The target is the tRNA threonylcarbamoyladenosine biosynthesis protein TsaE from Alphaproteobacteria, possibly a single domain of it.

Target sequence: MGLILANEAETIAFSETLAAQLRAGDLILLSGPLGAGKSTVARAIVRSLVGQPDLDVPSPTFLLVLPYEGKGHLVLHADLYRIEDVREVDELGLDEDPQAIVLVEWPDRDPALATRADLFLDLRIAPEEKGRECELRVADPDRRRALSVLLEDFGNLPV

Starting minibinder: SDDDEDLSEEERDRRRRYRALVRLFKRYVRLLERRQPEIGREILELFESDEEDFDEKLEEAKEEYPEQARTIFKPAKYVRAAGQ

In silico complex, binder last:
């Protein structure tokens, strides 16, 4: 489904709505160019899941992954931008806890992730820099239908 | 396990998450060791004993290696498995 996120406040609200529907063990992939809002989405999801609205959620540049815990969730935030060998992904421990929720920025560095993902977000800068556009794909049809209802108040991209 | 049988479901979940966090922490220190071998090895040696004193050793590591602590420990809040 295609969504329009007119400003940062709408991006955060979308992310909080999405976070409320995540389940233990979900793998979420965040694609898009630099500046498309991937880190804003990831930060809002992490803050919502762990119940800490002021939590510092930096891009995980040095170790490629950072863990967070709160409100009964374990969340892993990975950023594969700097990965040079896809085999390094195995070393990040993204599957260490099968109940962890895992967010991956720059997932194209490891194409195998796409076959395992529960949710895909493809973000881009809207024409004339009027916010962001998000293509949301949901692997489970029932979850896709539920999310489309919950997200109907956001602007929709034309078919 | 039989050791977990007397705990509430919430307490068992918390202990499971704590053990996962400890394992992830050790994994991430080993990744640090590749880039900063002496510092990574020194941090790993602090955590060679059992997990019961992990929080104390984590605070010691944060004080001795403040720059590494900002990259490894900053976003995580670790919870002990018992006594919550």
């Amino acid at each position: 489904m295609g969504l329009i996120l007119a400003n940062e406040a709408e991006t955060i609200a979308f992310s909080e709505t999405l976070a409320a529907q995540l389940r233990a063990g979900d793998l979420i992939l965040l694609s898009g160019p630099l500046g498309a809002g991937k880190s804003t989405v990831a930060r809002a999801i992490v803050r919502s899941l762990v119940g800490q609205p002021d939590l510092d959620v930096p891009s995980p540049t040095f170790l490629l992954v950072l863990p967070y815990e709160g409100k009964g969730h374990l969340v892993l935030h990975a950023d594969l931008y700097r990965i040079e060998d896809v085999r390094e992904v195995d070393e990040l421990g993204l599957d260490e806890d099968p109940q962890a929720i895992v967010l991956v920025e720059w997932p194209d560095r490891d194409p195998a992730l796409a076959t395992r993902a529960d949710l895909f977000l493809d973000l881009r800068i809207a024409p004339e820099e009027k916010g962001r556009e998000c293509e949301l794909r949901v692997a489970d049809p029932d979850r896709r239908r539920a999310l489309s209802v919950l997200l109907e108040d956001f602007g929709n991209l034309p078919v | 396990s039989d050791d977990d049988e007397d705990l509430s479901e919430e307490e068992r979940d918390r202990r499971r998450r704590y053990r996962a966090l400890v394992r992830l922490f050790k994994r991430y220190v080993r990744l640090l060791e590749r880039r900063q071998p002496e510092i990574g090895r020194e941090i790993l040696e602090l955590f060679e004993s059992d997990e019961e004193d992990f929080d104390e050793k984590l605070e010691e590591a944060k004080e001795e290696y403040p720059e590494q602590a900002r990259t490894i420990f900053k976003p995580a809040k670790y919870v002990r498995a018992a006594g919550q």

All structures here are models, and every effect on binding is predicted from them rather than measured.

## Mutant 1: F25Y, K74P, A76S, Y78S

The binder's loop residue Lys74 forms a salt bridge with target Asp56. Its Ala76 and Tyr78 graze target Pro67, and Phe25 has no steady contact. Next to the starting design, this mutant is predicted to bind better, and it becomes the running best.

Tyr25 now rests on target Pro67, Pro74 lies against target Pro67 and Tyr68, and neither serine makes lasting contact. Ring-to-ring packing may outweigh the lost salt bridge, though this comparison cannot separate the mutations.

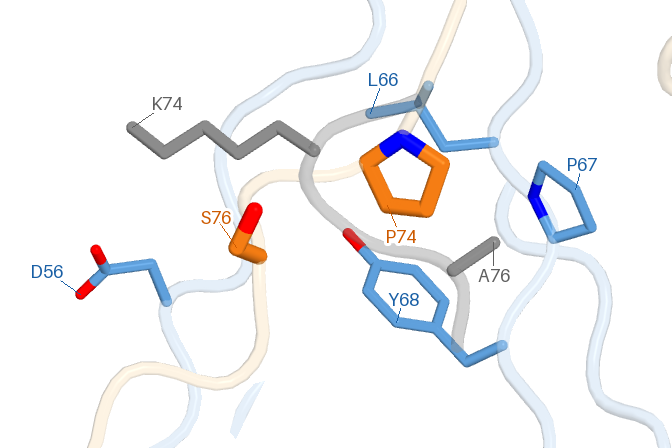
K74P and A76S near target Asp56, Leu66, Pro67 and Tyr68, with old side chains gray, new ones orange and target residues blue. Throughout, dashed lines are the polar contacts of just the one model drawn; only those that persist from model to model count as bonds in the text.

## Mutant 2: R17W

Arg17, on binder helix 1, pairs with target Glu69, hydrogen-bonds to the backbone of Gly72 and lies along Gly72, His73 and Leu74. With R17W, the predicted association deteriorates sharply, and the mutation is dropped.

The binder no longer has a reliable placement. A broad, rigid indole probably fits poorly where a flexible chain followed the target's surface.

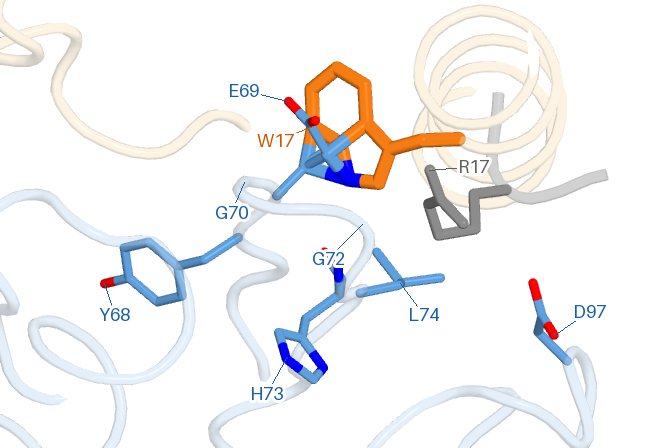
R17W beside target Glu69, Gly72, His73 and Leu74.

## Mutant 3: L31E, I72T, P75E

Binder Leu31 touches target Leu63, Ile72 touches target Phe62 and Leu63, and Pro75 brushes target Asp56. These mutations make predicted binding weaker, so the running best stands.

The binder shifts, and its Arg16 lets go of target Asp97 and Gln99. Glu31 and Thr72 find no steady partner, while Glu75 sits close to target Asp56. Lost hydrophobic packing and repulsion between the two acids are both plausible causes.

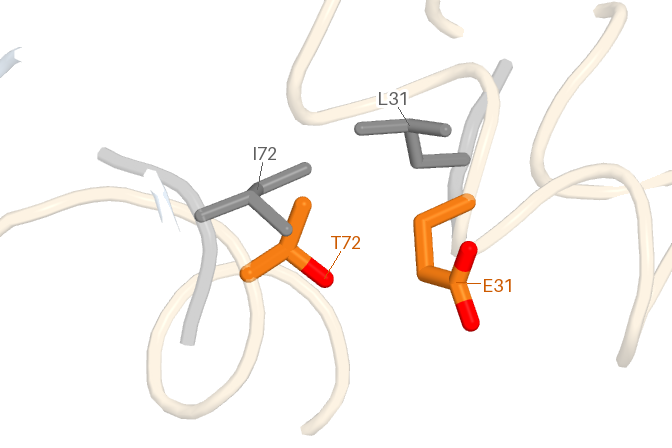
I72T and L31E, with the old binder laid onto the new pose and no target residue near enough to draw.

## Mutant 4: Y28L, S49G, A82L

Binder Tyr28 covers target Leu63, Val65 and Pro67 and hydrogen-bonds to the backbone of Leu92. Binder Ser49 and Ala82 have no stable target contacts. Predicted binding after these mutations deteriorates greatly, and the set is not kept.

The model gives no trustworthy complex, so there are no new contacts to show which mutation is responsible.

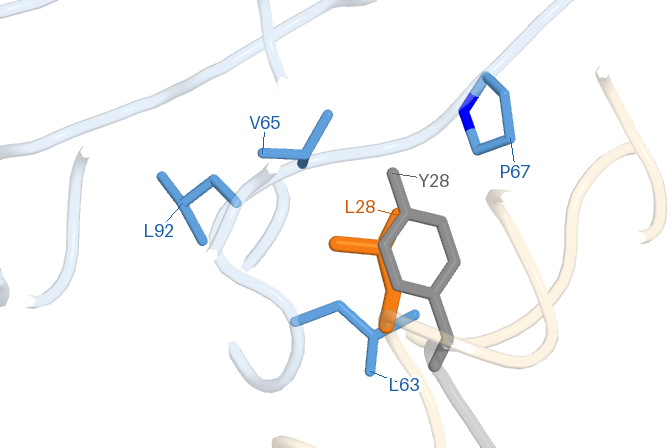
Y28L among target Leu63, Val65, Pro67 and Leu92.

## Mutant 5: Y28L, L32F, A82L

Y28L again replaces the tyrosine over target Leu63, Val65 and Pro67, and the binder's Leu32 and Ala82 have no steady partners. Next to the running best, this variant is predicted to bind better, and all three mutations carry forward.

Leu28 keeps the hydrophobic contacts without the hydrogen bond. Phe32 reaches target Phe62, Leu82 grazes target Glu69, and binder Leu24 gains target Pro67, Leu74 and Leu76. Fuller nonpolar packing is a likely benefit. The contrast with mutant 4 suggests that Phe32 helps, that a flexible Gly49 hurts, or both.

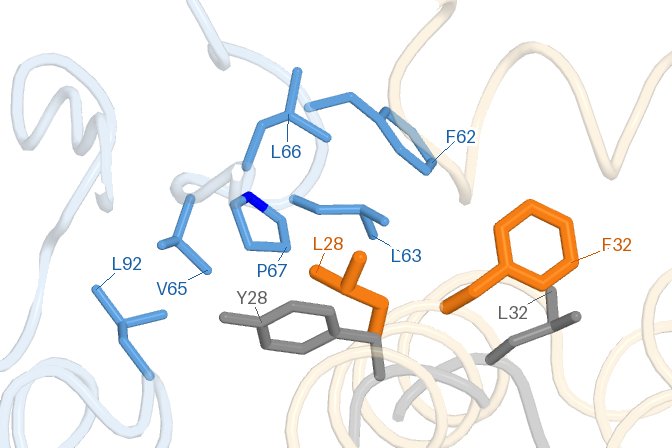
Y28L and L32F beside target Phe62, Leu63, Val65 and Pro67.

## Mutant 6: P74K

Binder Pro74 sits against target Leu66, Pro67 and Tyr68, and this mutation restores the original lysine. With P74K, the modelled association deteriorates, so proline stays.

Lys74 regains the salt bridge to target Asp56 and touches Pro58, but leaves the strand that proline covered. An exposed ion pair seems worth less here than close packing, and proline may also stiffen the binder's loop.

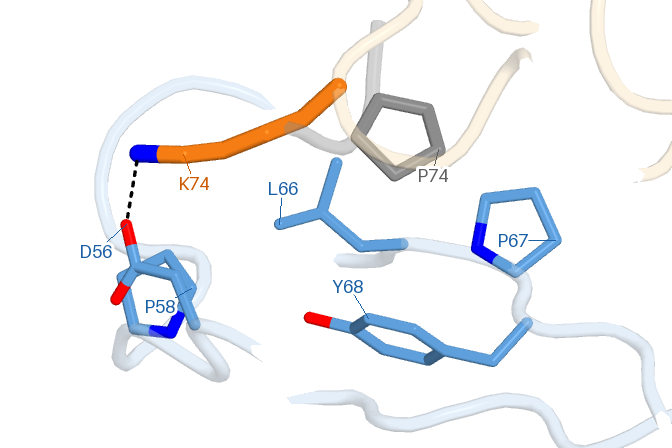
P74K with target Asp56, Pro58, Leu66, Pro67 and Tyr68.

## Mutant 7: R16T, R34E, P75E

Binder Arg16 pairs with target Asp97 and touches Gln99, Arg34 pairs with target Glu91, and Pro75 rests on target Asp56 and Pro58. These mutations make predicted binding much weaker and are discarded.

No dependable binding mode emerges. Together they remove both salt bridges and introduce glutamates at positions facing target acids, so a charge mismatch is a reasonable inference.

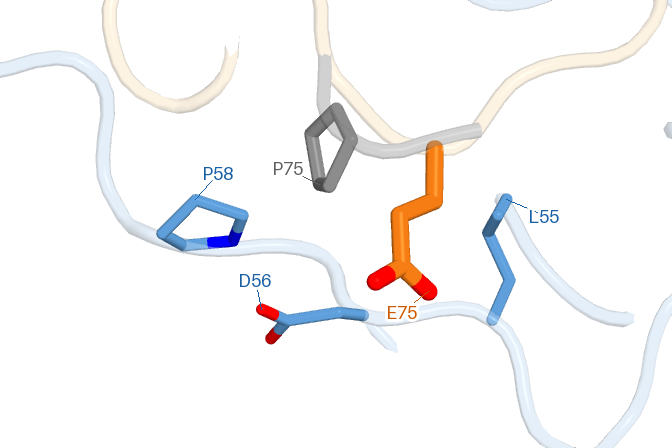
P75E near target Leu55, Asp56 and Pro58.

## Mutant 8: R16Q, R17L, L24M

The binder's Arg16 and Arg17 form salt bridges with target Asp97 and Glu69, respectively. Its Leu24 contacts target Pro67, Leu74, Leu76 and Glu96. Predicted binding after these mutations remains comparable, and the running best is unchanged.

Gln16 only skims target Gln99, Leu17 lies on target Glu69, Gly72 and Leu74, and Met24 fits against target Val65, Pro67 and Leu76. Binder Arg23 switches from target Glu96 to Asp97. That switch and the aliphatic packing may offset the lost salt bridges, neither of which appears indispensable.

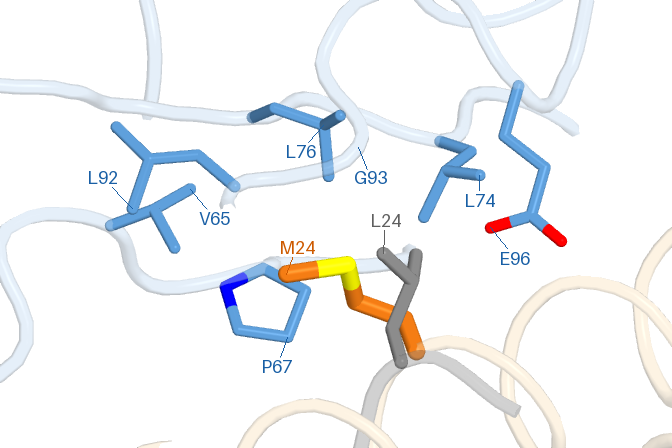
L24M among target Val65, Pro67, Leu74 and Leu76.

## Mutant 9: R16W, R17K, L24F, R27K

Binder Arg16 and Arg17 pair with target Asp97 and Glu69, and Leu24 sits by target Pro67, Leu74 and Leu76. Binder Arg27 pairs with target Glu96, hydrogen-bonds to the backbone of Glu91 and lies over Leu92 and Gly93. Next to the running best, this mutant is predicted to bind far worse and is set aside.

Its position on the target is uncertain. Lysine keeps the charge but lacks arginine's spread of hydrogen-bond donors, and the new aromatic rings may crowd the interface. No single mutation can be blamed.

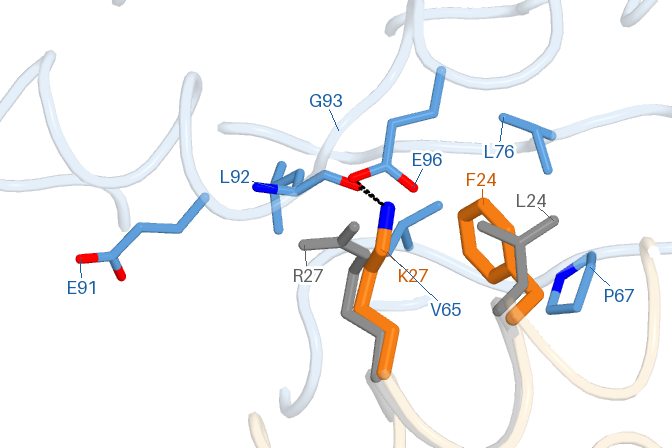
L24F and R27K near target Pro67, Leu76, Glu91, Leu92 and Glu96.

## Mutant 10: I72V

Ile72, on binder helix 4, touches target Leu63. With I72V, the predicted association deteriorates severely, so isoleucine stays.

The model cannot place the binder with confidence. The contacts do not explain so large an effect from one methyl group, though Ile72 might also support the binder's own fold.

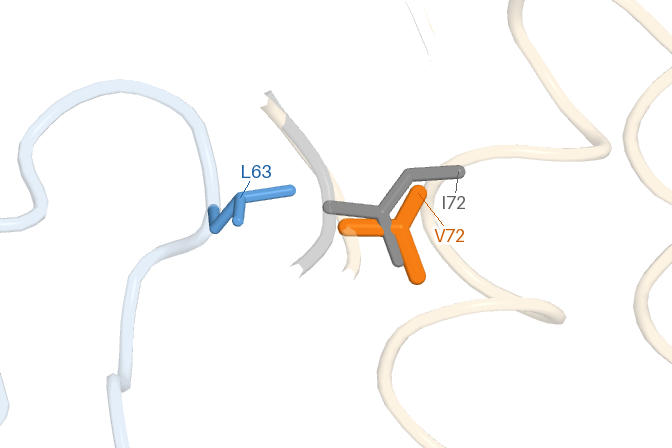
I72V next to target Leu63.

## Mutant 11: R17H, L24I, I72W

Binder Arg17 contacts target Glu69, Gly72 and His73, Leu24 contacts target Pro67, Leu74, Leu76 and Glu96, and Ile72 meets target Leu63. These mutations make computed binding much weaker, and none is kept.

Again there is no reliable complex. Shape may be the problem: histidine is shorter and stiffer than arginine, isoleucine branches closer to the backbone than leucine, and tryptophan needs far more room than isoleucine.

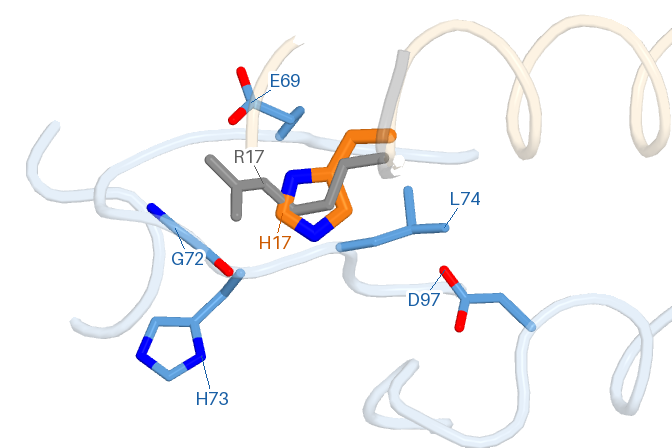
R17H beside target Glu69, Gly72, His73 and Leu74.

## Mutant 12: R16L, R17I, L21V, R23N

The binder's Arg16, Arg17 and Arg23 pair with target Asp97, Glu69 and Glu96, respectively, and its Leu21 touches target Pro67. Predicted binding after these mutations deteriorates markedly, leaving the running best in place.

No convincing arrangement is found. Unlike mutant 8, this one has no Arg23 to cover the target's acidic loop. Isoleucine, valine and asparagine also suit a helix less well than the residues they replace, which could contribute.

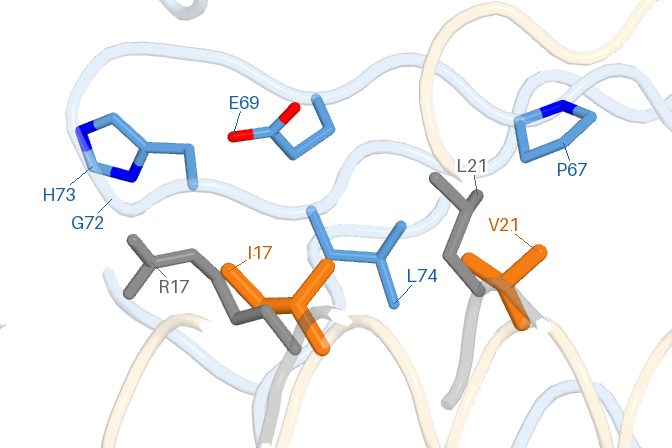
R17I and L21V near target Pro67, Glu69, Gly72 and Leu74.

## Mutant 13: P75N

Pro75, in the binder loop before helix 5, rests on target Asp56 and Pro58. Next to the running best, the P75N variant is predicted to bind better and takes its place.

Asn75 lies against target Tyr68 instead. Elsewhere, binder Leu24 loses target Pro67 and Leu74, and binder Ile72 loses target Leu63, so the contacts do not readily explain the gain. Asparagine may let the loop settle without bringing a negative charge near target Asp56.

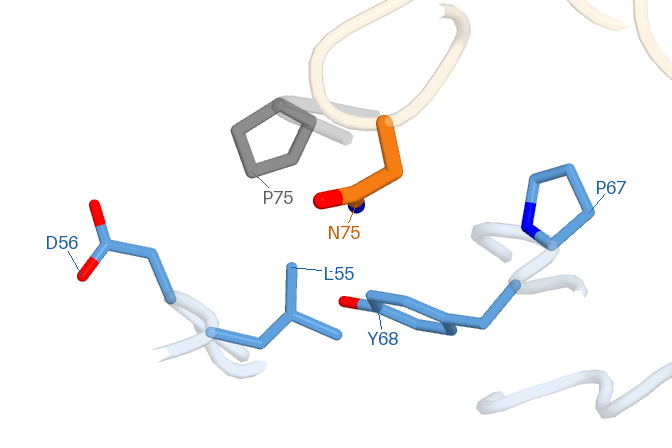
P75N near target Asp56, Pro67 and Tyr68, with the old binder laid onto the new pose.

## Mutant 14: L24Y, F32A, L82K

Binder Leu24 touches target Leu76, Gly93 and Glu96, Phe32 covers target Phe62 and Leu63, and Leu82 rests on target Glu69. With these mutations, the predicted association deteriorates steeply, and they are not carried forward.

Tyr24 reaches target Val65, Pro67, Leu76 and Leu92, hydrogen-bonding to the Leu92 backbone. Ala32 retains only target Phe62, and Lys82 hardly meets target Glu69. Binder Arg35 gains a salt bridge to target Glu88, but Arg16, Ala20 and Arg23 lose packing on the target's loop from Glu96 to Gln99. Tyrosine may wedge that end of helix 1 away, while alanine leaves the hydrophobic patch less covered.

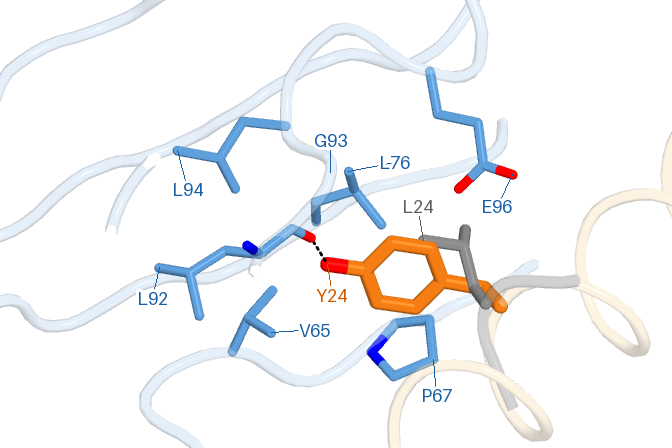
L24Y among target Val65, Pro67, Leu76 and Leu92.

## Mutant 15: A20L, R23K, R35I, Q36L

Binder Ala20 sits against target Asp97, and Arg23 pairs with target Glu96. Binder Arg35 and Gln36 both touch target Phe62, with Arg35 also hydrogen-bonding to its backbone. These mutations make predicted binding far weaker and are dropped.

The modelled placement is unreliable. Leucine may be too large for position 20, and isoleucine cannot supply the side-chain hydrogen bond at 35, but the effects cannot be separated.

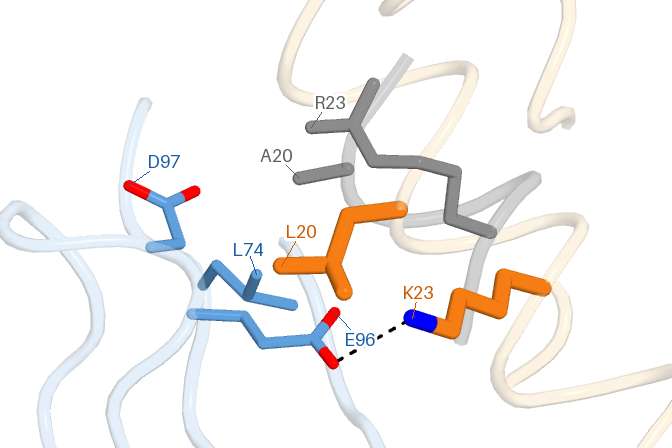
A20L and R23K near target Leu74, Glu96 and Asp97.

## Mutant 16: E42K

Glu42, on binder helix 2, has no steady contact with the target. Predicted binding after E42K deteriorates, so glutamate stays.

Lys42 makes no lasting contact either, and the interface offers no explanation. The charge reversal might disturb interactions within the binder.

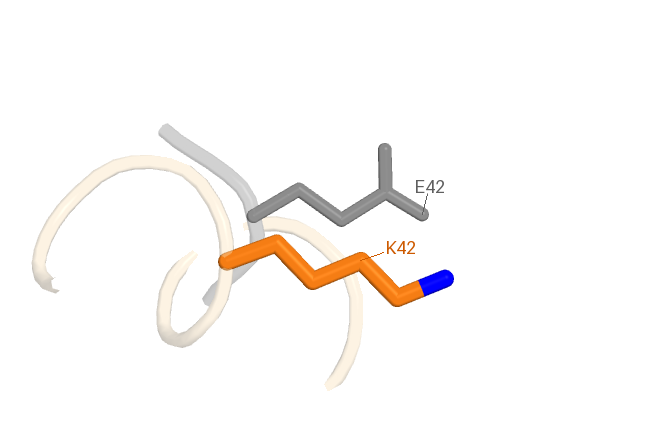
E42K, with no target residue close enough to be drawn.

## The final design

Mutant 13 is the best overall, with a confidently modelled interface and far better predicted binding than the start. It carries F25Y, Y28L, L32F, K74P, P75N, A76S, Y78S and A82L.

Final sequence: SDDDEDLSEEERDRRRRYRALVRLYKRLVRLFERRQPEIGREILELFESDEEDFDEKLEEAKEEYPEQARTIFPNSKSVRALGQ

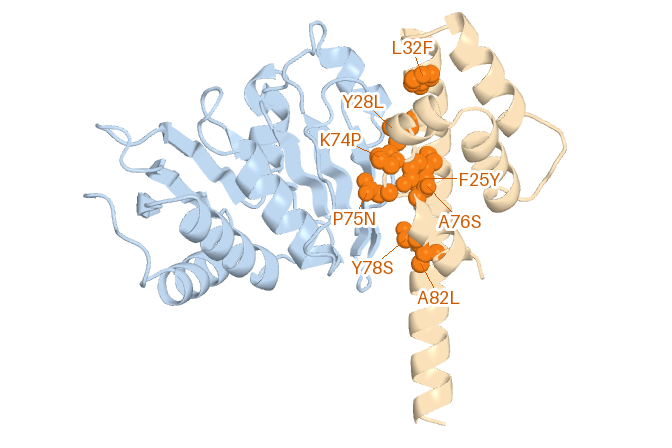
The final complex, with the target pale blue, the binder pale orange and side chains that differ from the start as orange spheres.

## What the target wants

The predictions favor a helix with a hydrophobic middle flanked by arginines. Binder Leu21, Tyr25, Leu28 and Phe32 cover the target surface formed by Phe62, Leu63, Val65 and Pro67, while Leu24 reaches target Leu76. Position 24 appears to suit leucine or methionine, since aromatic residues and isoleucine occur there only in mutants with much weaker predicted binding.

Around this core, the models favor positive side chains facing target acids: Arg23 and Arg27 at Glu96, Arg34 at Glu91, Arg16 at Asp97 and Arg17 at Glu69. The last two can give way to glutamine and leucine, at least alongside Met24. Binder Ala20 sits close against target Asp97, and Arg35 holds the backbone of target Phe62, though neither is tested alone.

Beyond helix 1, single mutations support Ile72, Pro74 on the target's Leu66 strand, and a neutral Asn75 against target Tyr68. The predictions argue against tryptophan at 17, lysine at 42 or 74, and even a small trim at 72. Less directly, they discourage glutamate at 31, 34 or 75 and removing the arginines at 16, 17 and 23 together.